# Side-chain swaps in an antibody against a CARD protein

The target is a CARD domain-containing protein from the fish group Euacanthomorphacea, and the sequence used here may be just one domain of it. The site is mostly helical, taking in the target's Phe12 and much of the stretch from Tyr78 to Lys94, with Ser25, Thr26 and Glu85 in loops.

Target sequence: LSCSPGTLNKHFVDKHRTALIQRVSTVPSLLDELLVRGVIKQEGYNTVMAQATSQAMMRELYKGPLNACGSSGKDIFYEILEELEPFLISDLKKL

The binder is an antibody Fv with a heavy and a light chain.

Starting design: VH: EVQLVESGGGLIQPGGSLRLSCVVSGFTVSNKSISWIRQAPGKGLEWVSVIYTKGQTAYADSVKGRFTISRDSSQNTLYLQMNSLRAEDTAVYYCARNRERYDAWGQGTLVTVSS VL: DIQMTQSPSPLSASVGDRVTITCQASQDIGGWLNWYQQKPGKAPKLLIHDADHLQAGVPSRFSGSGSGTDFTFTISSLQPEDIATYYCQQSDSLPLTFGGGTKVEIK

Predicted starting complex, target first:
Amino acid sequence: LSCSPGTLNKHFVDKHRTALIQRVSTVPSLLDELLVRGVIKQEGYNTVMAQATSQAMMRELYKGPLNACGSSGKDIFYEILEELEPFLISDLKKL
Amino acid sequence: EVQLVESGGGLIQPGGSLRLSCVVSGFTVSNKSISWIRQAPGKGLEWVSVIYTKGQTAYADSVKGRFTISRDSSQNTLYLQMNSLRAEDTAVYYCARNRERYDAWGQGTLVTVSS
Amino acid sequence: DIQMTQSPSPLSASVGDRVTITCQASQDIGGWLNWYQQKPGKAPKLLIHDADHLQAGVPSRFSGSGSGTDFTFTISSLQPEDIATYYCQQSDSLPLTFGGGTKVEIK
């Protein structure tokens, strides 16, 4: 997946990075979808899956694959989060 | 290739019932939130209902208690059971993928409620 | 419920014109606004999500901007195939609500 240049505005998933790291619990399902959708490659998937906790997985995801992506990859990440964690996303949108 | 195909619309008298179907392909009906959106003839769009991936549902106030959204994963089909129909329910009913950003739509099925 | 007000409606323009449609929300919705195109007899098509993010496959002459309560949809150079009704939709909170639509015609 080739990442596009992002907008100057901070993407939702970057704005709420801390809350997403702390509160997302469905990280293996999230990683599976990111791999299927081409947002991350097998190497990034393996590196993130190797982390011991959901929080560590999320930090590694942000540090590596998501740091390299433009807004289109982050849009797909948001879409997957919205399906897996809809009430978390609804809560964060109010902030 | 994502497709959604609605059916089950028709002419019905006020107080009657209809069940709409939306057969999906290119994704599994239980793996995405799916919504019903309606459009009265010559009018704008109105959100009706959504079913979430985990099975929770939500409804517009105008249809609460009368309409029920459901799905059947074995048939890959979304349903809208419409009871106690009123003239103001007359519309083309679309099923649409997702709950916030409707990125795939069916072509709609017309429901006409008329005495 | 969040009321969405679109203007102008209708809109007539010539091929090649810059077309601007505005959408105003009755309360702050952040950037949670989508734009749809609907041609007669067809289902709506999502063009822009989250105010300014163009859907894949949508021509670059379409763009959006805005946040809070005031949003703008622009066609930089109107083409004959752009004749349609355009709807904004807030995705901030249920019930999800749409603007009344702006019918764009070629004069």

Every structure and binding outcome here comes from a model's prediction, and none is measured. Residues are numbered sequentially along each chain, not by an antibody scheme. Those marked heavy or light belong to the binder, as do all swaps. Each trial is built on and compared with the reference, the best design so far. At first that is the starting design, which the model cannot place on the target with confidence.

## Trial 1: heavy p.Tyr52Phe

Q: What happens when this CDR-H2 tyrosine loses its hydroxyl?

A: The swap is disfavored by the calculation. Neither version has a reliable placement on the target, so contacts cannot explain the difference. Heavy Tyr52 stays.

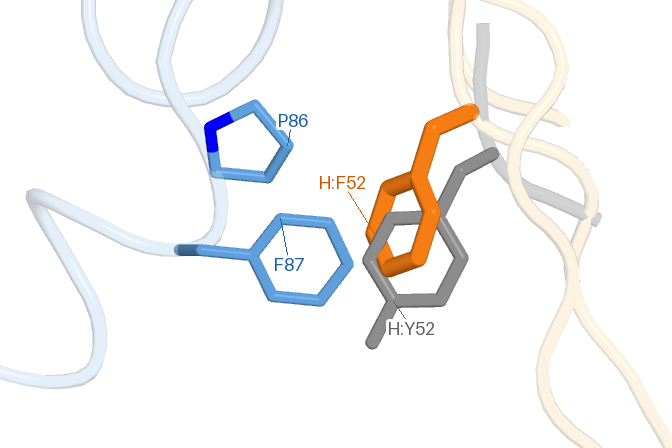
Heavy p.Tyr52Phe is shown with the target's Pro86 and Phe87, with the old side chain in gray, the new one in orange and target residues in blue. Only one of the repeated predictions is pictured each time, with dashes for its possible hydrogen bonds; the text goes by what most predictions agree on, which may be fewer bonds.

## Trial 2: heavy p.Arg99Asp

Q: How does a reversal of charge in CDR-H3 fare?

A: The calculation disfavors it. The binding position is uncertain before and after, so no particular interaction can be blamed. The starting design remains the reference.

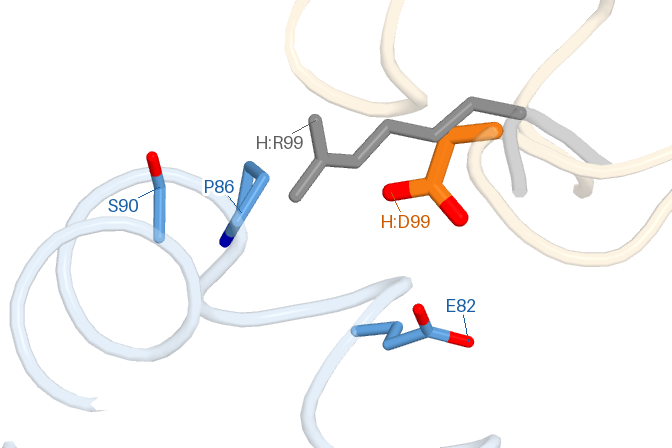
Heavy p.Arg99Asp is shown with the target's Glu82, Pro86 and Ser90.

## Trial 3: light p.Asp92Tyr

Q: What comes of trading a small acid in CDR-L3 for an aromatic ring?

A: This swap is strongly favored by the calculation. The model now settles on a pose, in which light Tyr92 lies against the target's Lys93 and Lys94.

Lysines might seem to call for an acidic partner, but each carries its charge at the end of a long hydrocarbon stem. A ring can rest on those stems, which plausibly helps anchor the light chain. This variant becomes the reference.

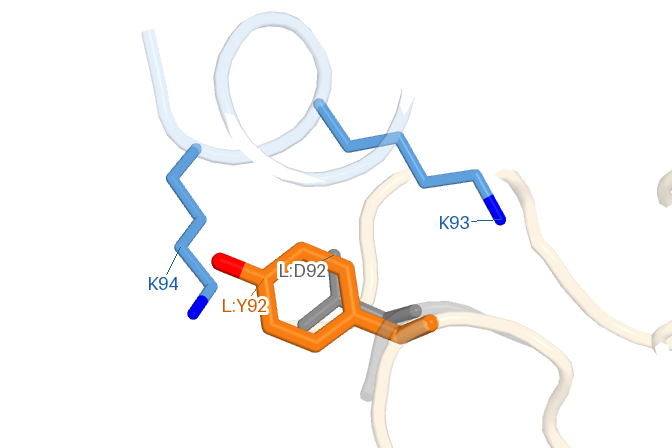
Light p.Asp92Tyr is shown with the target's Lys93 and Lys94.

## Trial 4: heavy p.Ser33Thr/p.Thr53Ile/p.Arg99Ala

Q: How does the design respond to a swap in each of the heavy-chain CDRs?

A: The combination is favored by the calculation. In CDR-H1, heavy Thr33 hydrogen-bonds to the target's Glu83 through side chain and backbone, just as serine does. In CDR-H2, heavy Ile53 replaces threonine's hydrogen bond to Glu83 with nonpolar contact.

In CDR-H3, heavy Arg99 lies against the target's Glu82 and Pro86, forming a salt bridge with the former and a hydrogen bond to the latter's backbone. Alanine only grazes Glu82. These losses do not explain the gain, and no single swap can take the credit. All three enter the reference.

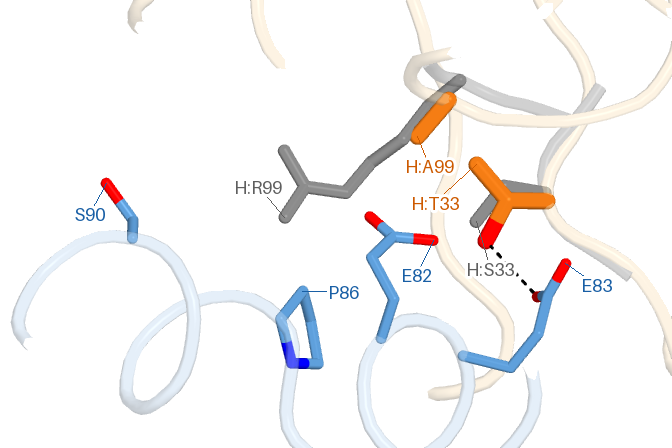
Heavy p.Ser33Thr/p.Arg99Ala is shown with the target's Glu82, Glu83, Pro86 and Ser90.

## Trial 5: light p.Gln55Ala

Q: What is the effect of trimming this CDR-L2 glutamine?

A: The calculation is essentially indifferent. Neither side chain keeps up contact with the target, so there is probably little to gain or lose. The reference retains light Gln55.

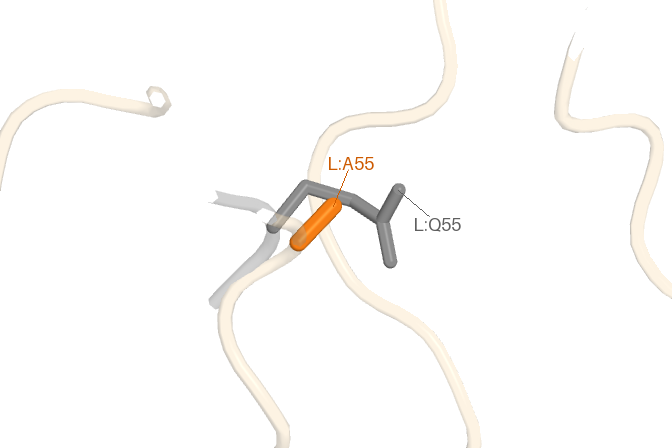
Light p.Gln55Ala is shown, with no target residue near enough to be drawn.

## Trial 6: heavy p.Arg101Leu

Q: What follows when a CDR-H3 arginine gives way to leucine?

A: The calculation strongly disfavors the swap. Heavy Arg101 forms a salt bridge with the target's Glu79, whereas leucine finds no lasting partner. Next door, heavy Glu100 also loses its hydrogen bond to the target's Tyr78.

The arginine seems to offset this acidic part of the target and help position the loop, which an uncharged side chain may be unable to do. It stays.

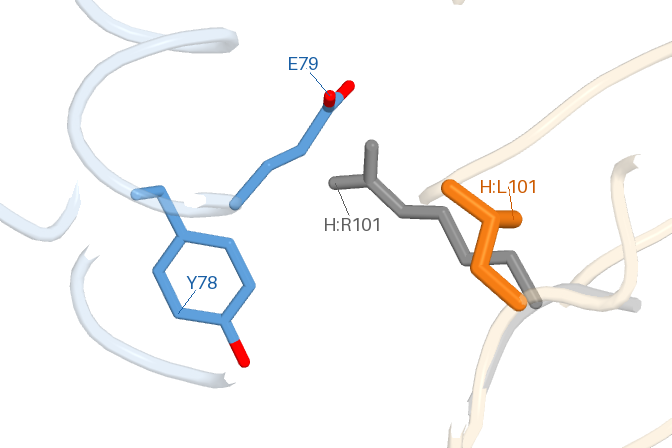
Heavy p.Arg101Leu is shown with the target's Tyr78 and Glu79.

## Trial 7: heavy p.Ile53Val/p.Ala99Asp and light p.Tyr92Lys

Q: How does a smaller CDR-H2 side chain fare alongside an acid in CDR-H3 and a base in CDR-L3?

A: Together they are heavily disfavored by the calculation, and the pose becomes uncertain. In the reference, heavy Ile53 touches the target's Glu83, heavy Ala99 sits near Glu82, and light Tyr92 rests on Lys93 and Lys94.

In that arrangement, the new aspartate would face a glutamate and the new lysine would face lysines. Repulsion is a reasonable suspicion, though the swaps cannot be judged separately. None is kept.

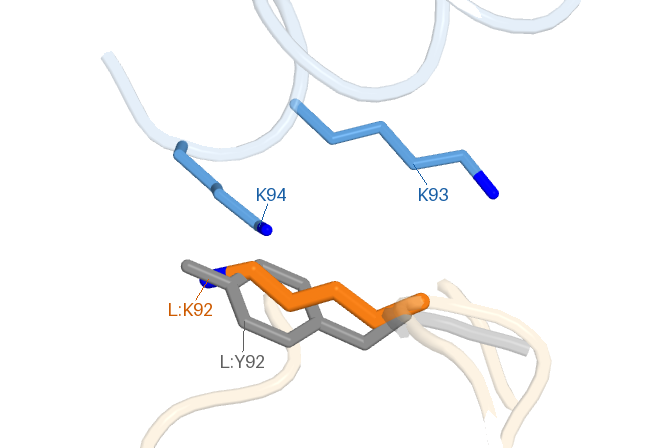
Light p.Tyr92Lys, overlaid on the reference's pose, is shown with the target's Lys93 and Lys94.

## Trial 8: heavy p.Glu100Ser

Q: What does a small, neutral side chain do in place of this CDR-H3 glutamate?

A: It makes no clear difference to the calculation. Heavy Glu100 has a hydrogen bond to the target's Tyr78 and a salt bridge with Lys93, but it also presses against the like-charged Glu82. Serine exchanges all this for a hydrogen bond to Glu82.

The lost attractions and the relieved repulsion may roughly cancel. The reference is unchanged.

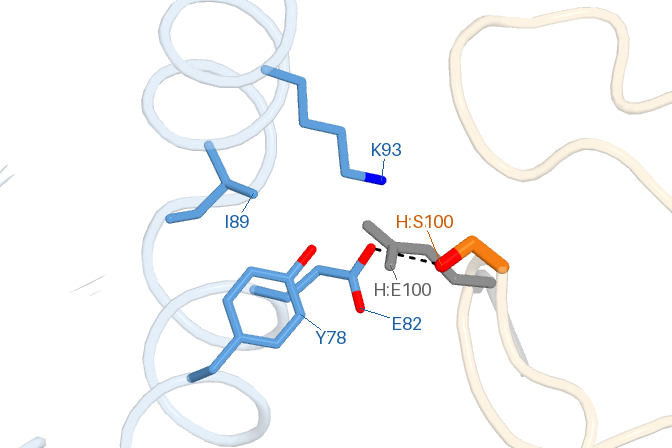
Heavy p.Glu100Ser is shown with the target's Tyr78, Glu82, Ile89 and Lys93.

## Trial 9: light p.Tyr92Gly

Q: What happens when this CDR-L3 position has no side chain?

A: Glycine is sharply disfavored by the calculation. Where tyrosine covers the target's Lys93 and Lys94, glycine only brushes Lys93, and the antibody shifts position.

This suggests that the gain in trial 3 owes much to the ring, beyond simply removing aspartate. Light Tyr92 is retained.

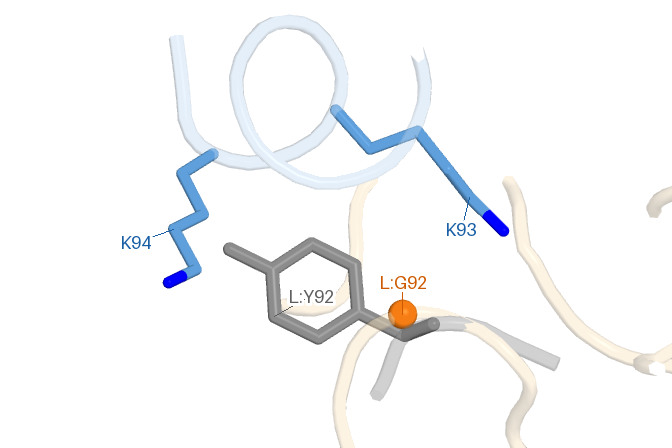
Light p.Tyr92Gly is shown with the target's Lys93 and Lys94.

## Trial 10: heavy p.Glu100Tyr

Q: What does an aromatic side chain do in place of the CDR-H3 glutamate?

A: The calculation favors it. Glutamate's links to the target's Tyr78 and Lys93 go, as does its charge conflict with Glu82. Heavy Tyr100 instead nestles against Glu82, Pro86 and Ile89 and hydrogen-bonds to the backbone of Pro86 and Ser90.

Its neighbors adjust too. Heavy Asn98 now touches the target's Glu83, the backbone of heavy Ala99 hydrogen-bonds to that same residue, and heavy Arg101 moves its salt bridge from Glu79 to Glu82. Since serine removes the charge without benefit, the gain probably comes from tyrosine's fit. This variant is the new reference.

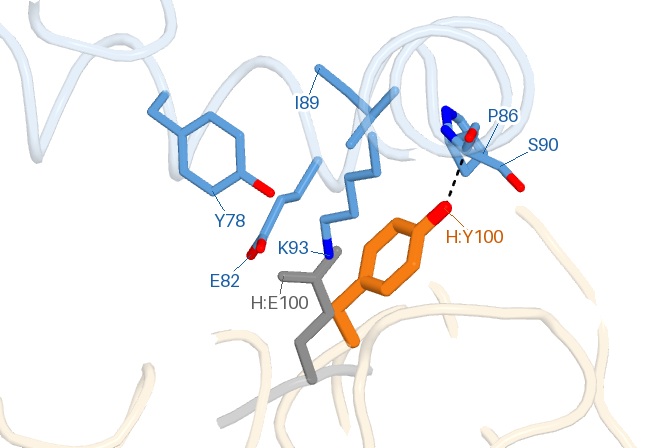
Heavy p.Glu100Tyr is shown with target residues including Glu82, Pro86, Ile89 and Ser90.

## Trial 11: light p.Tyr92Phe

Q: What happens when the CDR-L3 tyrosine loses its hydroxyl?

A: The two versions come out about level in the calculation. Phenylalanine rests against the target's Lys93 and Lys94 as tyrosine does, implying that the ring matters and the hydroxyl adds little. With no clear gain, light Tyr92 stays.

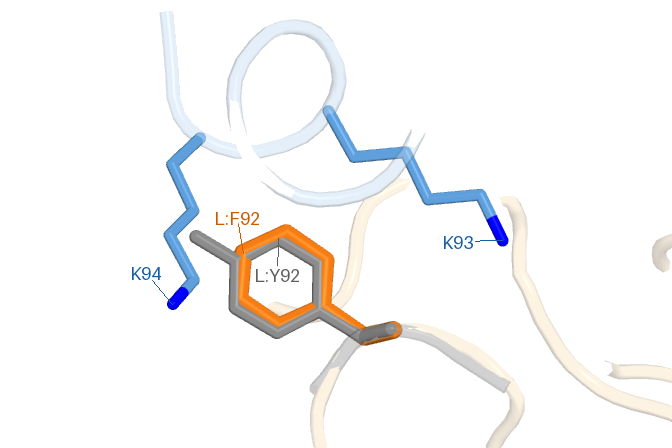
Light p.Tyr92Phe is shown with the target's Lys93 and Lys94.

## Trial 12: heavy p.Tyr100Gly

Q: How does CDR-H3 fare with glycine at this position?

A: The swap is disfavored by the calculation. Tyrosine's contacts with the target's Pro86, Ile89 and Ser90 vanish, leaving only a faint touch on Glu82. Heavy Ala99 settles against Glu82, and heavy Arg101 returns to Glu79.

Some like-charge encounters also disappear: heavy Asp103 with the target's Glu79, and light Asp50 with Glu82. That relief apparently cannot make up for the missing side chain, and heavy Tyr100 is kept.

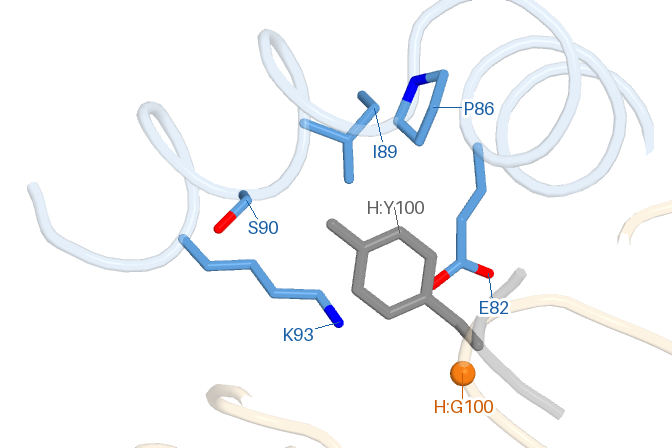
Heavy p.Tyr100Gly is shown with target residues including Glu82, Pro86, Ile89 and Ser90.

## Trial 13: heavy p.Tyr100Asp

Q: And how does it fare with aspartate there?

A: This variant is strongly disfavored by the calculation. Aspartate forms a salt bridge with the target's Lys93, but sits near the like-charged Glu82 and gives up tyrosine's packing and hydrogen bonds. Heavy Asn98 and Ala99 lose their hold on Glu83, and heavy Arg101 loses its bridge to Glu82.

Aspartate costs more than glycine, perhaps because it adds repulsion to the loss of the ring. Its shorter reach may also suit the spot less than glutamate's. The reference stands.

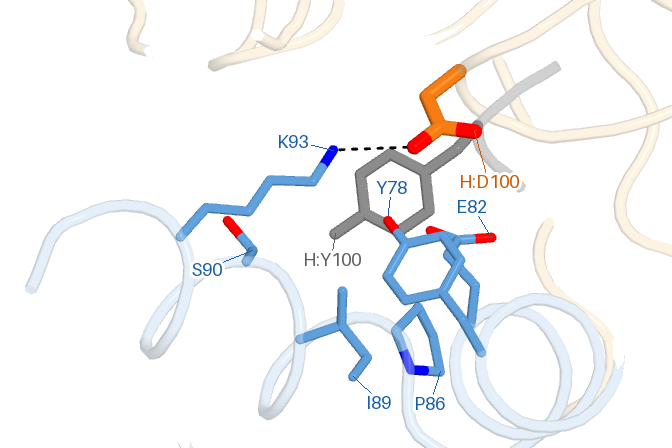
Heavy p.Tyr100Asp is shown with target residues including Glu82, Pro86 and Lys93.

## Trial 14: heavy p.Thr33Tyr/p.Lys54Arg/p.Arg101Phe

Q: What comes of aromatic rings in CDR-H1 and CDR-H3, with an exchange of bases in CDR-H2?

A: The calculation heavily disfavors the set and no longer finds a dependable pose. In the reference, heavy Thr33 hydrogen-bonds to the target's Glu83 and heavy Arg101 pairs with Glu82. Heavy Lys54 only skims the target's Ser25, Thr26, Leu84 and Glu85.

Losing the arginine is a plausible cause given trial 6, and tyrosine may crowd Glu83, but neither effect is isolated here. None of the swaps is carried forward.

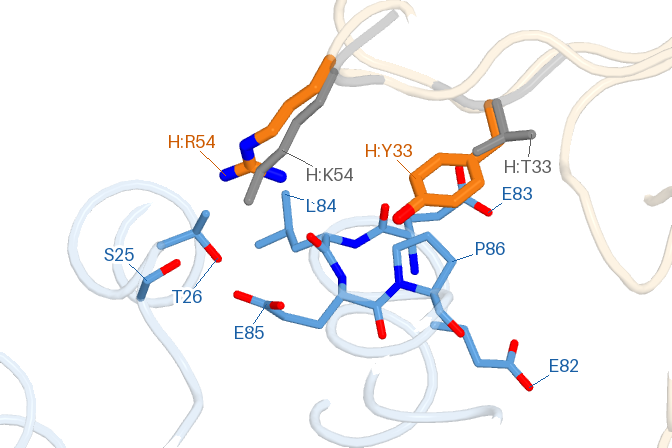
Heavy p.Thr33Tyr/p.Lys54Arg, overlaid on the reference's pose, is shown with target residues including Ser25, Thr26, Glu83 and Glu85.

## Trial 15: heavy p.Thr33Ser/p.Asn98Asp and light p.Ser93Thr

Q: What do three swaps between similarly shaped side chains add up to?

A: They are strongly disfavored by the calculation. Heavy Ser33 preserves the hydrogen bonding to the target's Glu83, and in CDR-L3, light Thr93 gains a hydrogen bond to Lys94, which serine scarcely reaches.

In CDR-H3, however, heavy Asp98 replaces asparagine's contact with Glu83 with a negative charge near both Glu82 and Glu83. Heavy Ala99 loses its backbone bond to Glu83 and heavy Tyr100 lets go of Pro86, although heavy Arg101 gains a bridge to Glu79. The added acid is the likeliest cause, but it is not tested alone. The reference is unchanged.

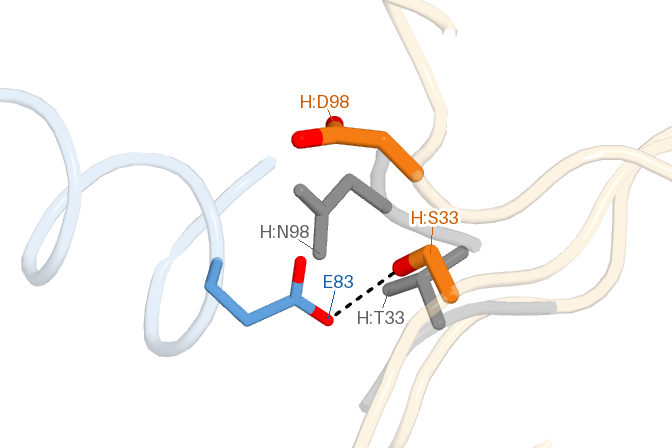
Heavy p.Thr33Ser/p.Asn98Asp is shown with the target's Glu83.

## The resulting design

The best design is the one from trial 10, carrying heavy p.Ser33Thr/p.Thr53Ile/p.Arg99Ala/p.Glu100Tyr and light p.Asp92Tyr. The calculation favors it over the start by a wide margin and models its interface with confidence.

Final design: VH: EVQLVESGGGLIQPGGSLRLSCVVSGFTVSNKTISWIRQAPGKGLEWVSVIYIKGQTAYADSVKGRFTISRDSSQNTLYLQMNSLRAEDTAVYYCARNAYRYDAWGQGTLVTVSS VL: DIQMTQSPSPLSASVGDRVTITCQASQDIGGWLNWYQQKPGKAPKLLIHDADHLQAGVPSRFSGSGSGTDFTFTISSLQPEDIATYYCQQSYSLPLTFGGGTKVEIK

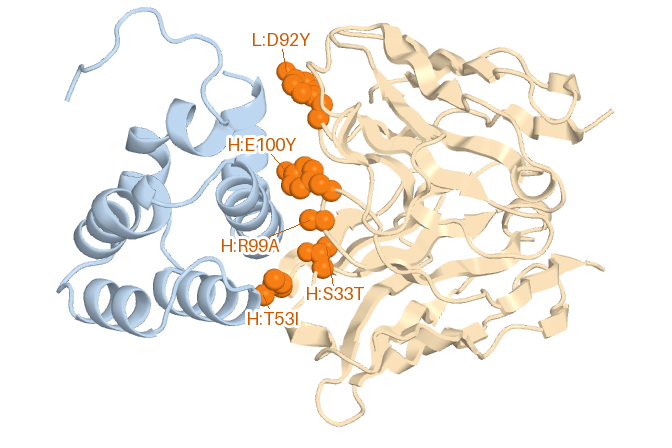
The whole final complex is shown with the target in pale blue, the binder in pale orange and the side chains that differ from the start as orange spheres.

## What this target wants from a binder

The predictions favor an aromatic ring at light position 92, either tyrosine or phenylalanine, against the target's Lys93 and Lys94. They favor tyrosine at heavy position 100, where it can both lie against Pro86 and Ile89 and hydrogen-bond to the target's backbone.

For the target's acidic patch of Glu79, Glu82 and Glu83, they favor positive or neutral partners. Heavy Arg101 supplies the salt bridge, while a small hydroxyl side chain at heavy position 33 and neutral heavy Ile53, Asn98 and Ala99 meet Glu83, though these positions are less cleanly tested.

Further modelled contacts complete the interface. Heavy Tyr52, heavy Gln56 and light Leu94 gather around the target's Phe87, light Trp32 meets Phe12, Tyr78 and Lys93, and the backbone of light Ser91 bonds to Lys93.

The predictions argue against stripping either key ring, making heavy Arg101 nonpolar, or placing aspartate at heavy positions 98 to 100, with the evidence at position 98 coming only from a combined trial. On this surface, a well-seated ring is predicted to be worth more than a salt bridge that brings an acid close to the target's own glutamates.